# Shaping a minibinder for an IrrE N-terminal-like protein

The target was an IrrE N-terminal-like domain-containing protein from Paenibacillaceae.

Target sequence: MLSSEERDKQAFMKKCARWIETRFECEVYFIHNDEKINGMAEYRNGGHIIYILGDIEKIGVDLFLDILAHEAGHVLYNKRAMAQGISYEKIVRRTASKLKCFDQLLEEKLITNEECDRLYAAIEEEWESNREKESIIAELREFLQQQKYD

Starting binder: MLELYAGPIGRDGWTTVVAIADDDDDGDEVLANLSLAGPVTRTTPARVRRILRQVSEFRARLRQ

The predicted pose of the binder on its target:
Amino acid sequence: MLSSEERDKQAFMKKCARWIETRFECEVYFIHNDEKINGMAEYRNGGHIIYILGDIEKIGVDLFLDILAHEAGHVLYNKRAMAQGISYEKIVRRTASKLKCFDQLLEEKLITNEECDRLYAAIEEEWESNREKESIIAELREFLQQQKYD
Amino acid sequence: MLELYAGPIGRDGWTTVVAIADDDDDGDEVLANLSLAGPVTRTTPARVRRILRQVSEFRARLRQ
């Protein structure tokens, strides 16, 4: 009984991943494990890659879309920065330098945990990825509705 | 050495992690943005290392 819904869910997630791959010219891979869902984005060997790790059968659709779109937001941000001549290594190390500074201020008790969290959320790389997330989800939902009625 | 910088995504209880490892046996750095379900307080270096290992093993299988 649950196998029909599970097949439909897997097909839905693969369709979402395929749309992302085409839209953002990247690769999306699913890695099964029995843990909470996680996402990862990287640039390696000349290509942008998204990994979705977890148990597809245990996650909700909305949570899956949030993670997939967030990782796609990173791909989009990275592509824009790289198009301006910033290497992927420099993008990541620049982000790490900002966050290292915030962690150091927190360790020295010059800021609170809440202030550090706000600084993390406000870095350009994360803020723009999250802004793109909502737009990406809206486009993807529109695509899925068209597939249903076509 | 693995450098981890983890903070909240701000809206959905997601933790963003920037991971940099410069002791890769292949001489390659691990440079990744991760999204982890749950609050920042559940993010640990061990959890991140486990995820990075799973990805590394997956990449190795793709090369076969």

All structures and changes in binding described here were computed predictions, and none was checked by experiment.

## Trial 1: Glu29 to His and Leu36 to Phe

In a binder loop, Glu29 formed a salt bridge with target Arg93 and lay near the like-charged Glu89. Leu36, on the binder's third strand, rested against target Asn38. Replacing both was predicted to be harmful. His29 made a backbone hydrogen bond to target Arg44, and Phe36 still touched Asn38. Losing the salt bridge, or binder Arg47's hydrogen bond to Asn38, may have been responsible.

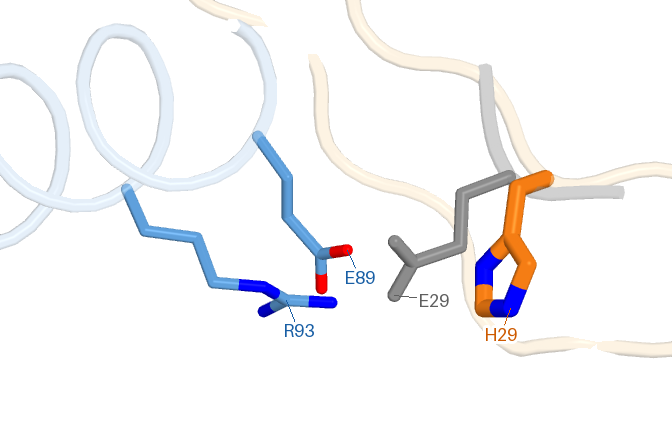
Glu29 to His near target Glu89 and Arg93, with the old side chain gray, the new one orange and target residues blue. The close-ups each come from a single predicted structure, whose polar contacts are dashed; only those that persist from model to model count as bonds in the text.

## Trial 2: Leu36 to Gly

Again from the starting design, this replacement removed the side chain touching target Asn38. It was predicted to be very harmful, and no reliable bound arrangement emerged. Glycine offers little packing surface and loosens the backbone, which probably unsettled the strand.

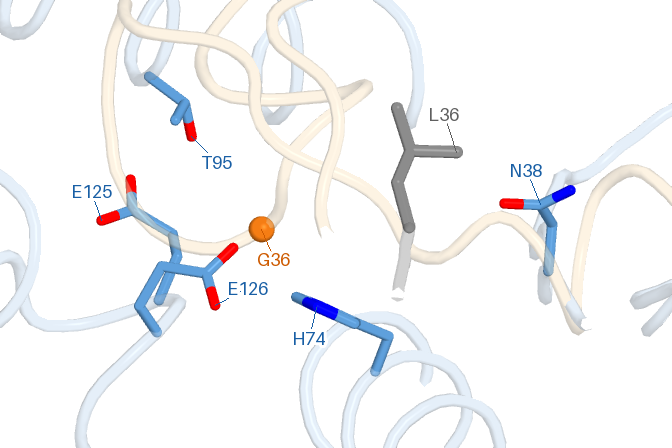
Leu36 to Gly, overlaid on the earlier pose, with target Asn38 and His74.

## Trial 3: Asn33 to Phe and Ala37 to Pro

On the binder's third strand, Asn33 paired its backbone with target Ala41 and touched His74, while Ala37 only grazed target Lys36, Ile37 and Asn38. The pair was predicted to be helpful and was carried forward.

Phe33 kept the asparagine's contacts and also reached target Tyr88, Ile91, Val92 and Thr95, while Pro37 settled against target Lys36. Elsewhere, binder Ile9 gained packing and the loops traded salt bridges. A nonpolar side chain at position 33 plausibly suited this largely hydrophobic patch, though the trial could not divide the credit.

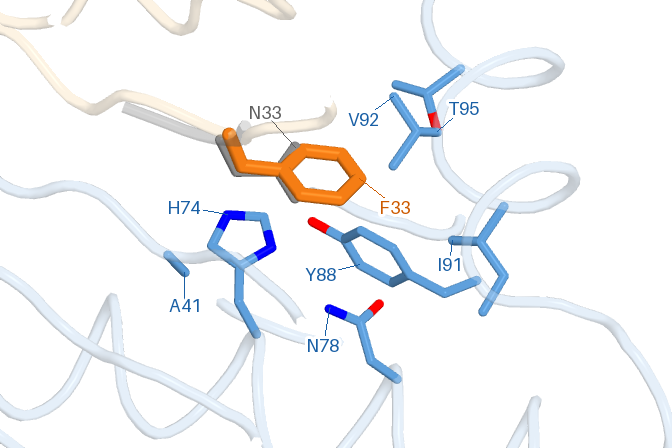
Asn33 to Phe among target Ala41, His74, Tyr88, Ile91, Val92 and Thr95.

## Trial 4: Phe58 to Val

Phe58, on the binder's helix, lay against target Tyr29, Ile31 and Tyr51. Valine was predicted to be harmless, but brought no gain and was not kept. Of those partners it retained only Ile31, and binder Arg59 lost its hydrogen bond to Tyr51. A smaller hydrophobic contact was apparently enough here.

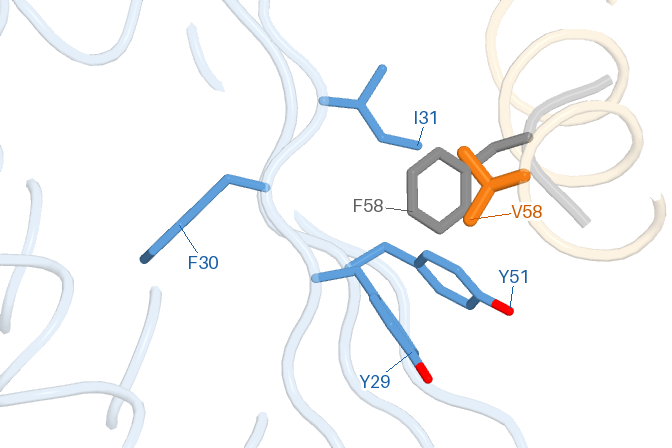
Phe58 to Val beside target Tyr29, Ile31 and Tyr51.

## Trial 5: Leu34 to Arg

Leu34, on the binder's third strand, packed against target Met40. Arginine here was predicted to be very harmful. The binder shifted, and Arg34 formed hydrogen bonds with target His70 and Asn130 and a salt bridge with Glu126. These polar contacts seemingly could not make up for leucine's hydrophobic fit.

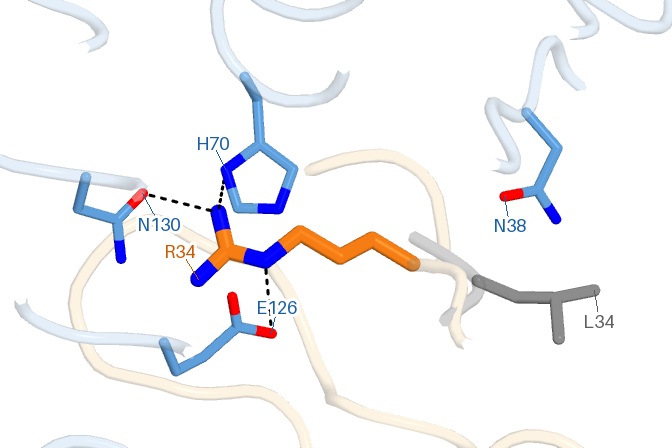
Leu34 to Arg near target His70, Glu126 and Asn130, with the old binder overlaid on the new pose.

## Trial 6: Phe33 to Ile and Ser35 to Asn

Binder Phe33 covered the patch around target His74 and Tyr88. Binder Ser35 paired its backbone with target Gly39 and hydrogen-bonded to His70 and Glu71. Together the replacements were predicted to be harmless, leaving the best design so far in place.

Both backbone pairings survived. Ile33 packed only against His74, while Asn35 kept serine's hydrogen bonds and added packing against target Ile67, His70 and Glu71. Either position 33 did not need a ring, or Asn35 compensated.

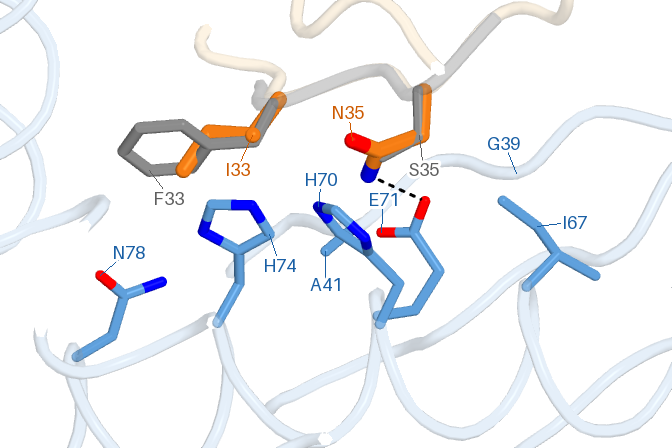
Phe33 to Ile and Ser35 to Asn with target Gly39, Ala41, His70, Glu71 and His74.

## Trial 7: Ala6 to Glu and Trp14 to Tyr

Ala6, on the binder's first strand, scarcely reached target Leu99, Asp103 and Tyr120, and Trp14, on the second, leaned on target Ile67. The predicted effect was neutral, and neither replacement was kept. Glu6 remained peripheral, while Tyr14 touched target Ile37, Leu63 and Ile67 and hydrogen-bonded to the Ile37 backbone. Another aromatic residue could probably fill tryptophan's role.

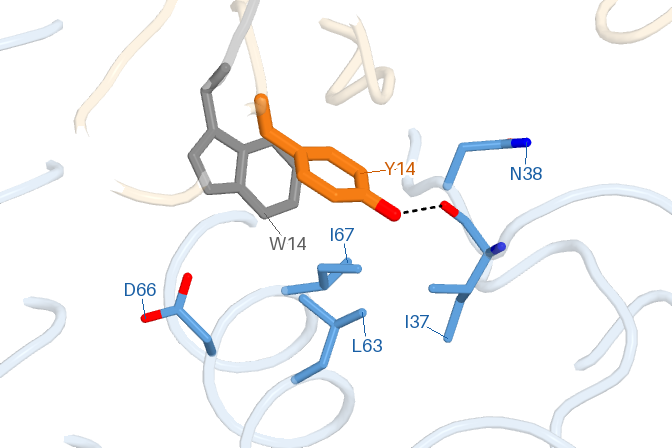
Trp14 to Tyr near target Ile37, Leu63 and Ile67.

## Trial 8: Val18 to Ile

From the binder's second strand, Val18 faced a target helix at Val92, Thr95, Ala96 and Leu99. Isoleucine was predicted to be helpful, and this variant became the best design so far.

Ile18 touched Thr95, Ala96 and Leu99 without gaining a partner. Elsewhere, binder Asp12 gained a salt bridge with target Lys133, and binder Trp14 engaged target Asp66 and His70, while binder Ile9 and Arg11 lost contacts. Isoleucine may have filled the space more snugly while preserving valine's strand-friendly branching at the beta carbon.

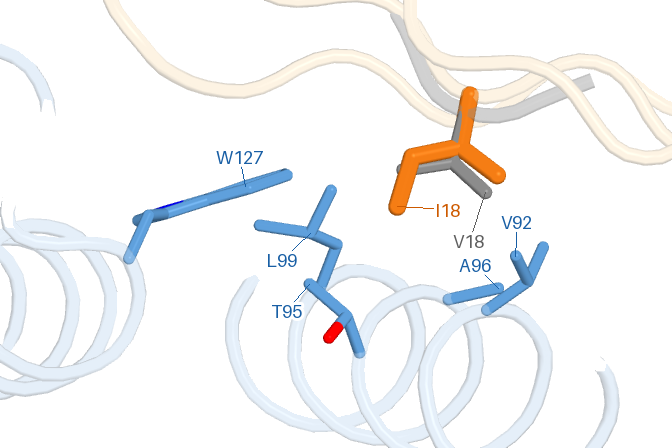
Val18 to Ile facing target Val92, Thr95, Ala96 and Leu99.

## Trial 9: Phe33 to Asn and Gln54 to Ala

Binder Phe33 now touched target His74, Tyr88, Val92 and Trp127, and Gln54, on the binder's helix, hydrogen-bonded to the target's own Asn33. This combination was predicted to be very harmful. The new asparagine kept the backbone pairing and hydrogen-bonded to His74 but lost the ring's other partners, and Ala54 hardly reached the target. Either loss could have contributed.

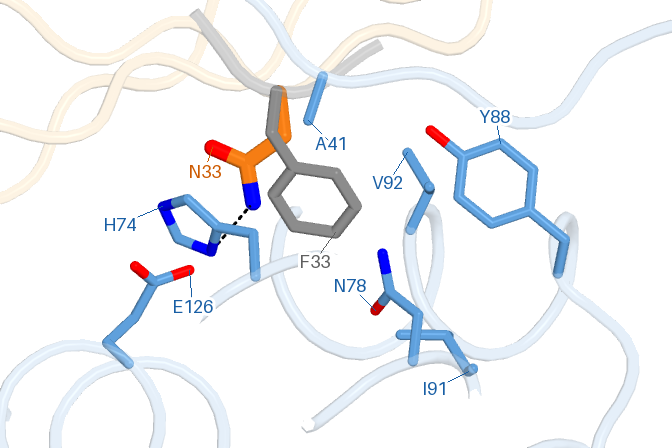
Phe33 to Asn with target Ala41, His74, Tyr88 and Val92.

## Trial 10: Val55 to Ser and Arg59 to Glu

On the binder's helix, Val55 sat against target Met40 and Tyr51. Arg59 formed a salt bridge with target Glu42, hydrogen-bonded to Tyr51 and lay against the like-charged Arg44. The replacements were predicted to be severely harmful, leaving no dependable model of the complex. Serine probably weakened hydrophobic packing, and glutamate may have repelled Glu42, but their effects were not separated.

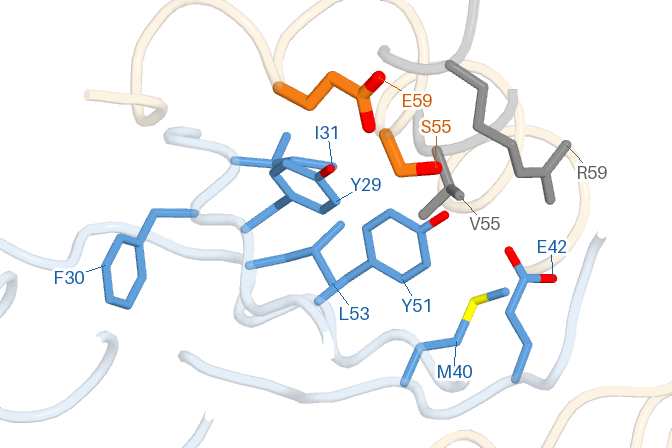
Val55 to Ser and Arg59 to Glu, overlaid on the earlier pose, with target Met40, Glu42 and Tyr51.

## Trial 11: Gly10 to Gln

Gly10 sat in a binder loop with no lasting target contact. Glutamine was predicted to be harmless and was not retained. It added a hydrogen bond to target His70, perhaps worth little because such bonds compete with water.

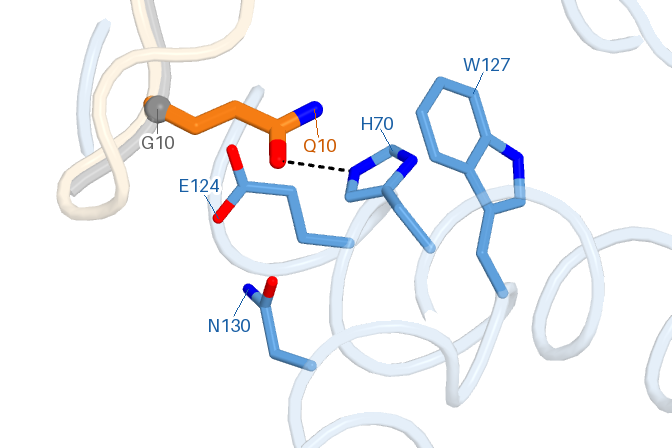
Gly10 to Gln near target His70, Trp127 and Asn130.

## Trial 12: Ile18 to Phe

Binder Ile18 nestled against target Thr95, Ala96 and Leu99. A ring in its place was predicted to be very harmful. Phe18 kept Thr95 and Leu99 but lost Ala96. Hydrophobicity alone seemed insufficient: phenylalanine, bulkier and lacking beta branching, probably fitted poorly against the helix.

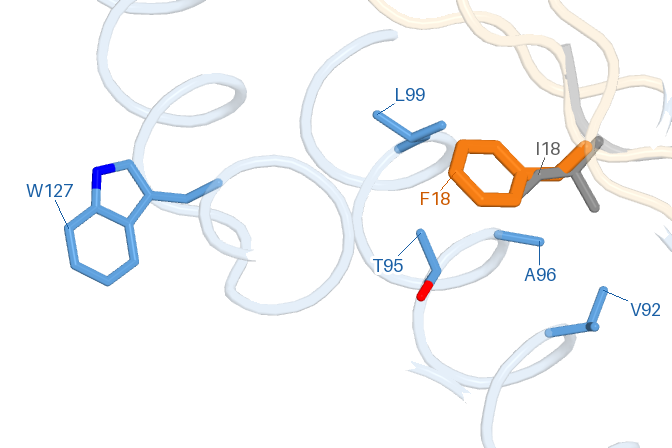
Ile18 to Phe facing target Thr95, Ala96 and Leu99.

## Trial 13: Ala6 to Leu and Glu29 to Gln

Binder Ala6 brushed target Leu99 and Asp103, while binder Glu29 made a backbone hydrogen bond to target Arg44 and remained near Glu89. Changing both was predicted to be harmful. Leu6 still made little contact, and Gln29 kept the hydrogen bond while removing the charge repulsion. Binder Trp14 lost touch with target His70, but other contacts appeared, and these changes did not clearly explain the result.

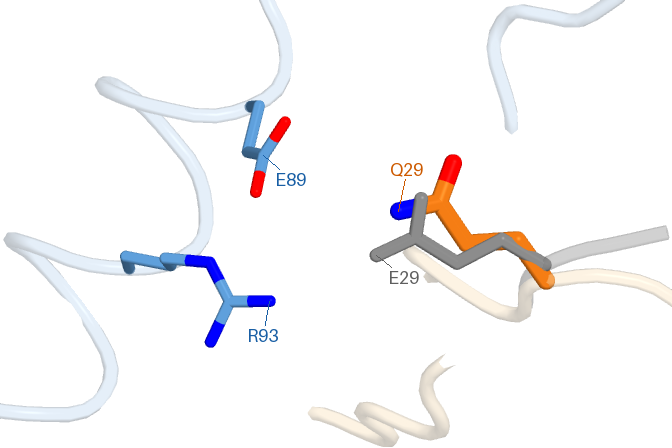
Glu29 to Gln near target Glu89 and Arg93.

## Trial 14: Phe33 to Val

This replacement removed the binder ring that touched target His74, Tyr88, Val92 and Trp127. It was predicted to be harmless, and Phe33 stayed in the best design so far. Val33 kept the backbone pairing with target Ala41 and packed only against His74. As with isoleucine, this suggested that a smaller nonpolar side chain could serve.

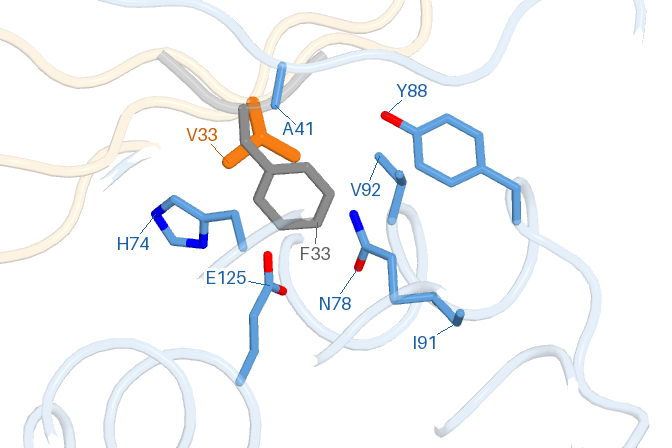
Phe33 to Val with target Ala41, His74, Tyr88 and Val92.

## Trial 15: Leu34 to Asn

Binder Leu34, resting on target Met40, gave way to a polar residue of similar size. The replacement was predicted to be very harmful, and the binder could not be placed with confidence. Because size changed little, lost hydrophobicity was a likely cause.

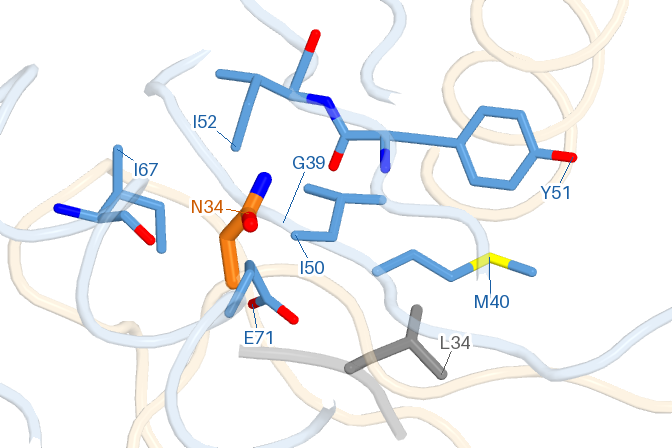
Leu34 to Asn, overlaid on the earlier pose, with target Gly39, Met40 and Tyr51.

## Trial 16: Leu31 to Phe and Leu34 to Arg

Leu31, on the binder's third strand, touched target Tyr88, Glu89 and Val92 and made a backbone hydrogen bond to Tyr88. Binder Leu34 met target Met40. The pair was predicted to be very harmful and yielded no trustworthy pose. Arg34 had already fared badly alone and could account for this, so the effect of Phe31 remained unknown.

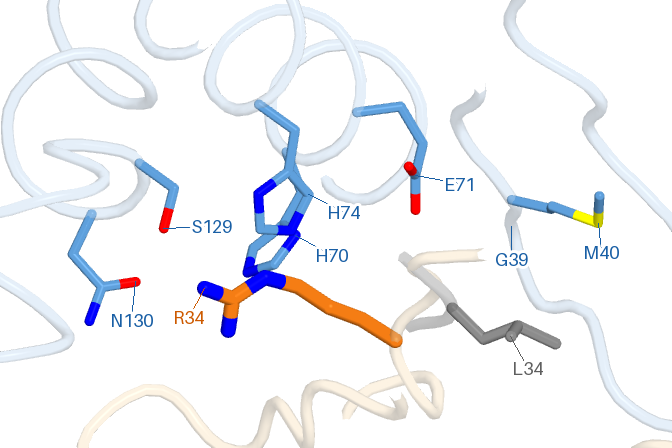
Leu34 to Arg, overlaid on the earlier pose, with target Met40, His70 and Glu71.

## Trial 17: Phe33 to Asn

Binder Phe33, packed against target His74, Tyr88, Val92 and Trp127, reverted to its starting identity with no accompanying change. This was predicted to be very harmful. The asparagine kept the backbone pairing and hydrogen-bonded to target His74 and Glu125. Since valine had given up the same packing without penalty, the likely problem was asparagine's polarity or its weaker preference for strands.

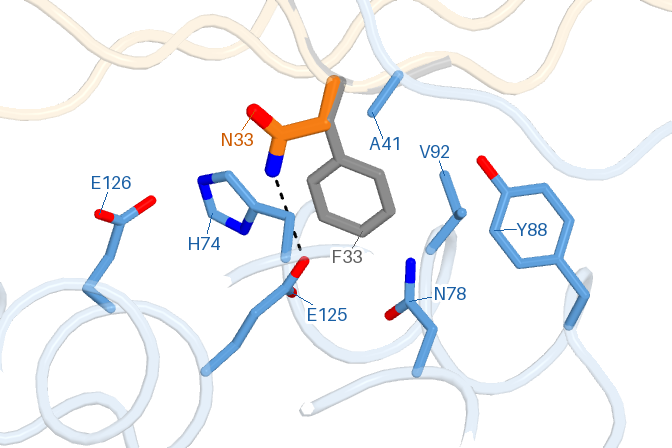
Phe33 to Asn near target Ala41, His74, Tyr88 and Glu125.

## Trial 18: Leu34 to Ser

Binder Leu34, the neighbor of target Met40, became a small polar residue. Serine was predicted to be strongly harmful. Ser34 left Met40, paired its backbone with target Gly39 and hydrogen-bonded to His70 and Glu71. These had been binder Ser35's partners, suggesting that the strand slipped without its leucine anchor.

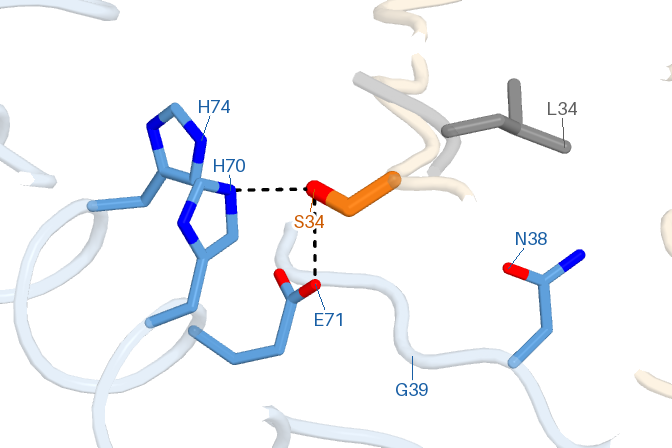
Leu34 to Ser near target Gly39, His70 and Glu71, with the old binder overlaid on the new pose.

## Trial 19: Ile18 to Leu and Leu31 to Val

Binder Ile18 touched target Thr95, Ala96 and Leu99, and binder Leu31 met the same helix at Tyr88, Glu89 and Val92. These replacements were predicted to be very harmful. Leu18 lost Leu99, while Val31 lost Glu89 and the backbone hydrogen bond to Tyr88. Binder Asp12 and Trp14 also lost polar contacts. Side-chain shape probably mattered along this helix, though neither replacement could be blamed alone.

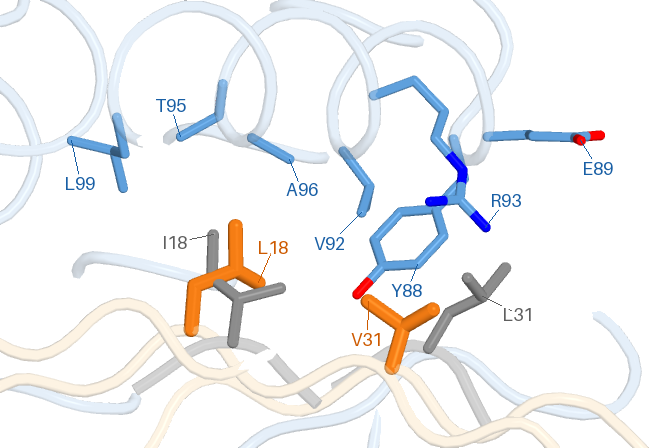
Ile18 to Leu and Leu31 to Val along target Tyr88, Glu89, Val92, Ala96 and Leu99.

## The final design

The best design overall came from trial 8 and carried Val18 to Ile, Asn33 to Phe and Ala37 to Pro. It was predicted to bind far better than the starting design, with a confidently modelled interface.

Final sequence: MLELYAGPIGRDGWTTVIAIADDDDDGDEVLAFLSLPGPVTRTTPARVRRILRQVSEFRARLRQ

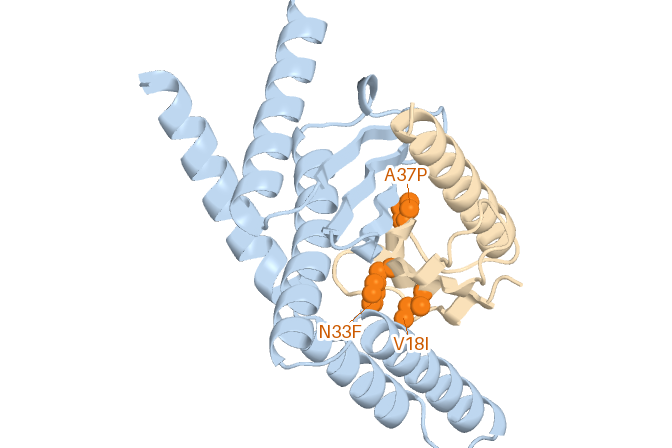
The final complex, with the target pale blue, the binder pale orange and side chains that differ from the start as orange spheres.

## What this target wants from a binder

The predictions favored a binder strand paired with target Gly39 and Ala41 and held by nonpolar side chains. Binder position 33, beside target His74, accepted Phe or Val, and Ile alongside Asn35. Position 34 favored Leu against target Met40 over every polar or charged alternative tried, and position 36 favored Leu over Gly.

Against the target helix spanning Tyr88 to Leu99, the predictions preferred Ile at binder position 18 to Val, and strongly to Phe. They also supported keeping binder Leu31 on that helix, Val55 against target Met40 and Tyr51, and Arg59 opposite target Glu42, although that evidence came only from paired replacements. Binder positions 10, 14 and 58 appeared more forgiving.

The choices to avoid in the binder were Asn at 33, polar or charged residues at 34, Gly at 36 and a bulky ring at 18. At positions 33 and 34, the predictions consistently favored hydrophobic packing over added hydrogen bonds.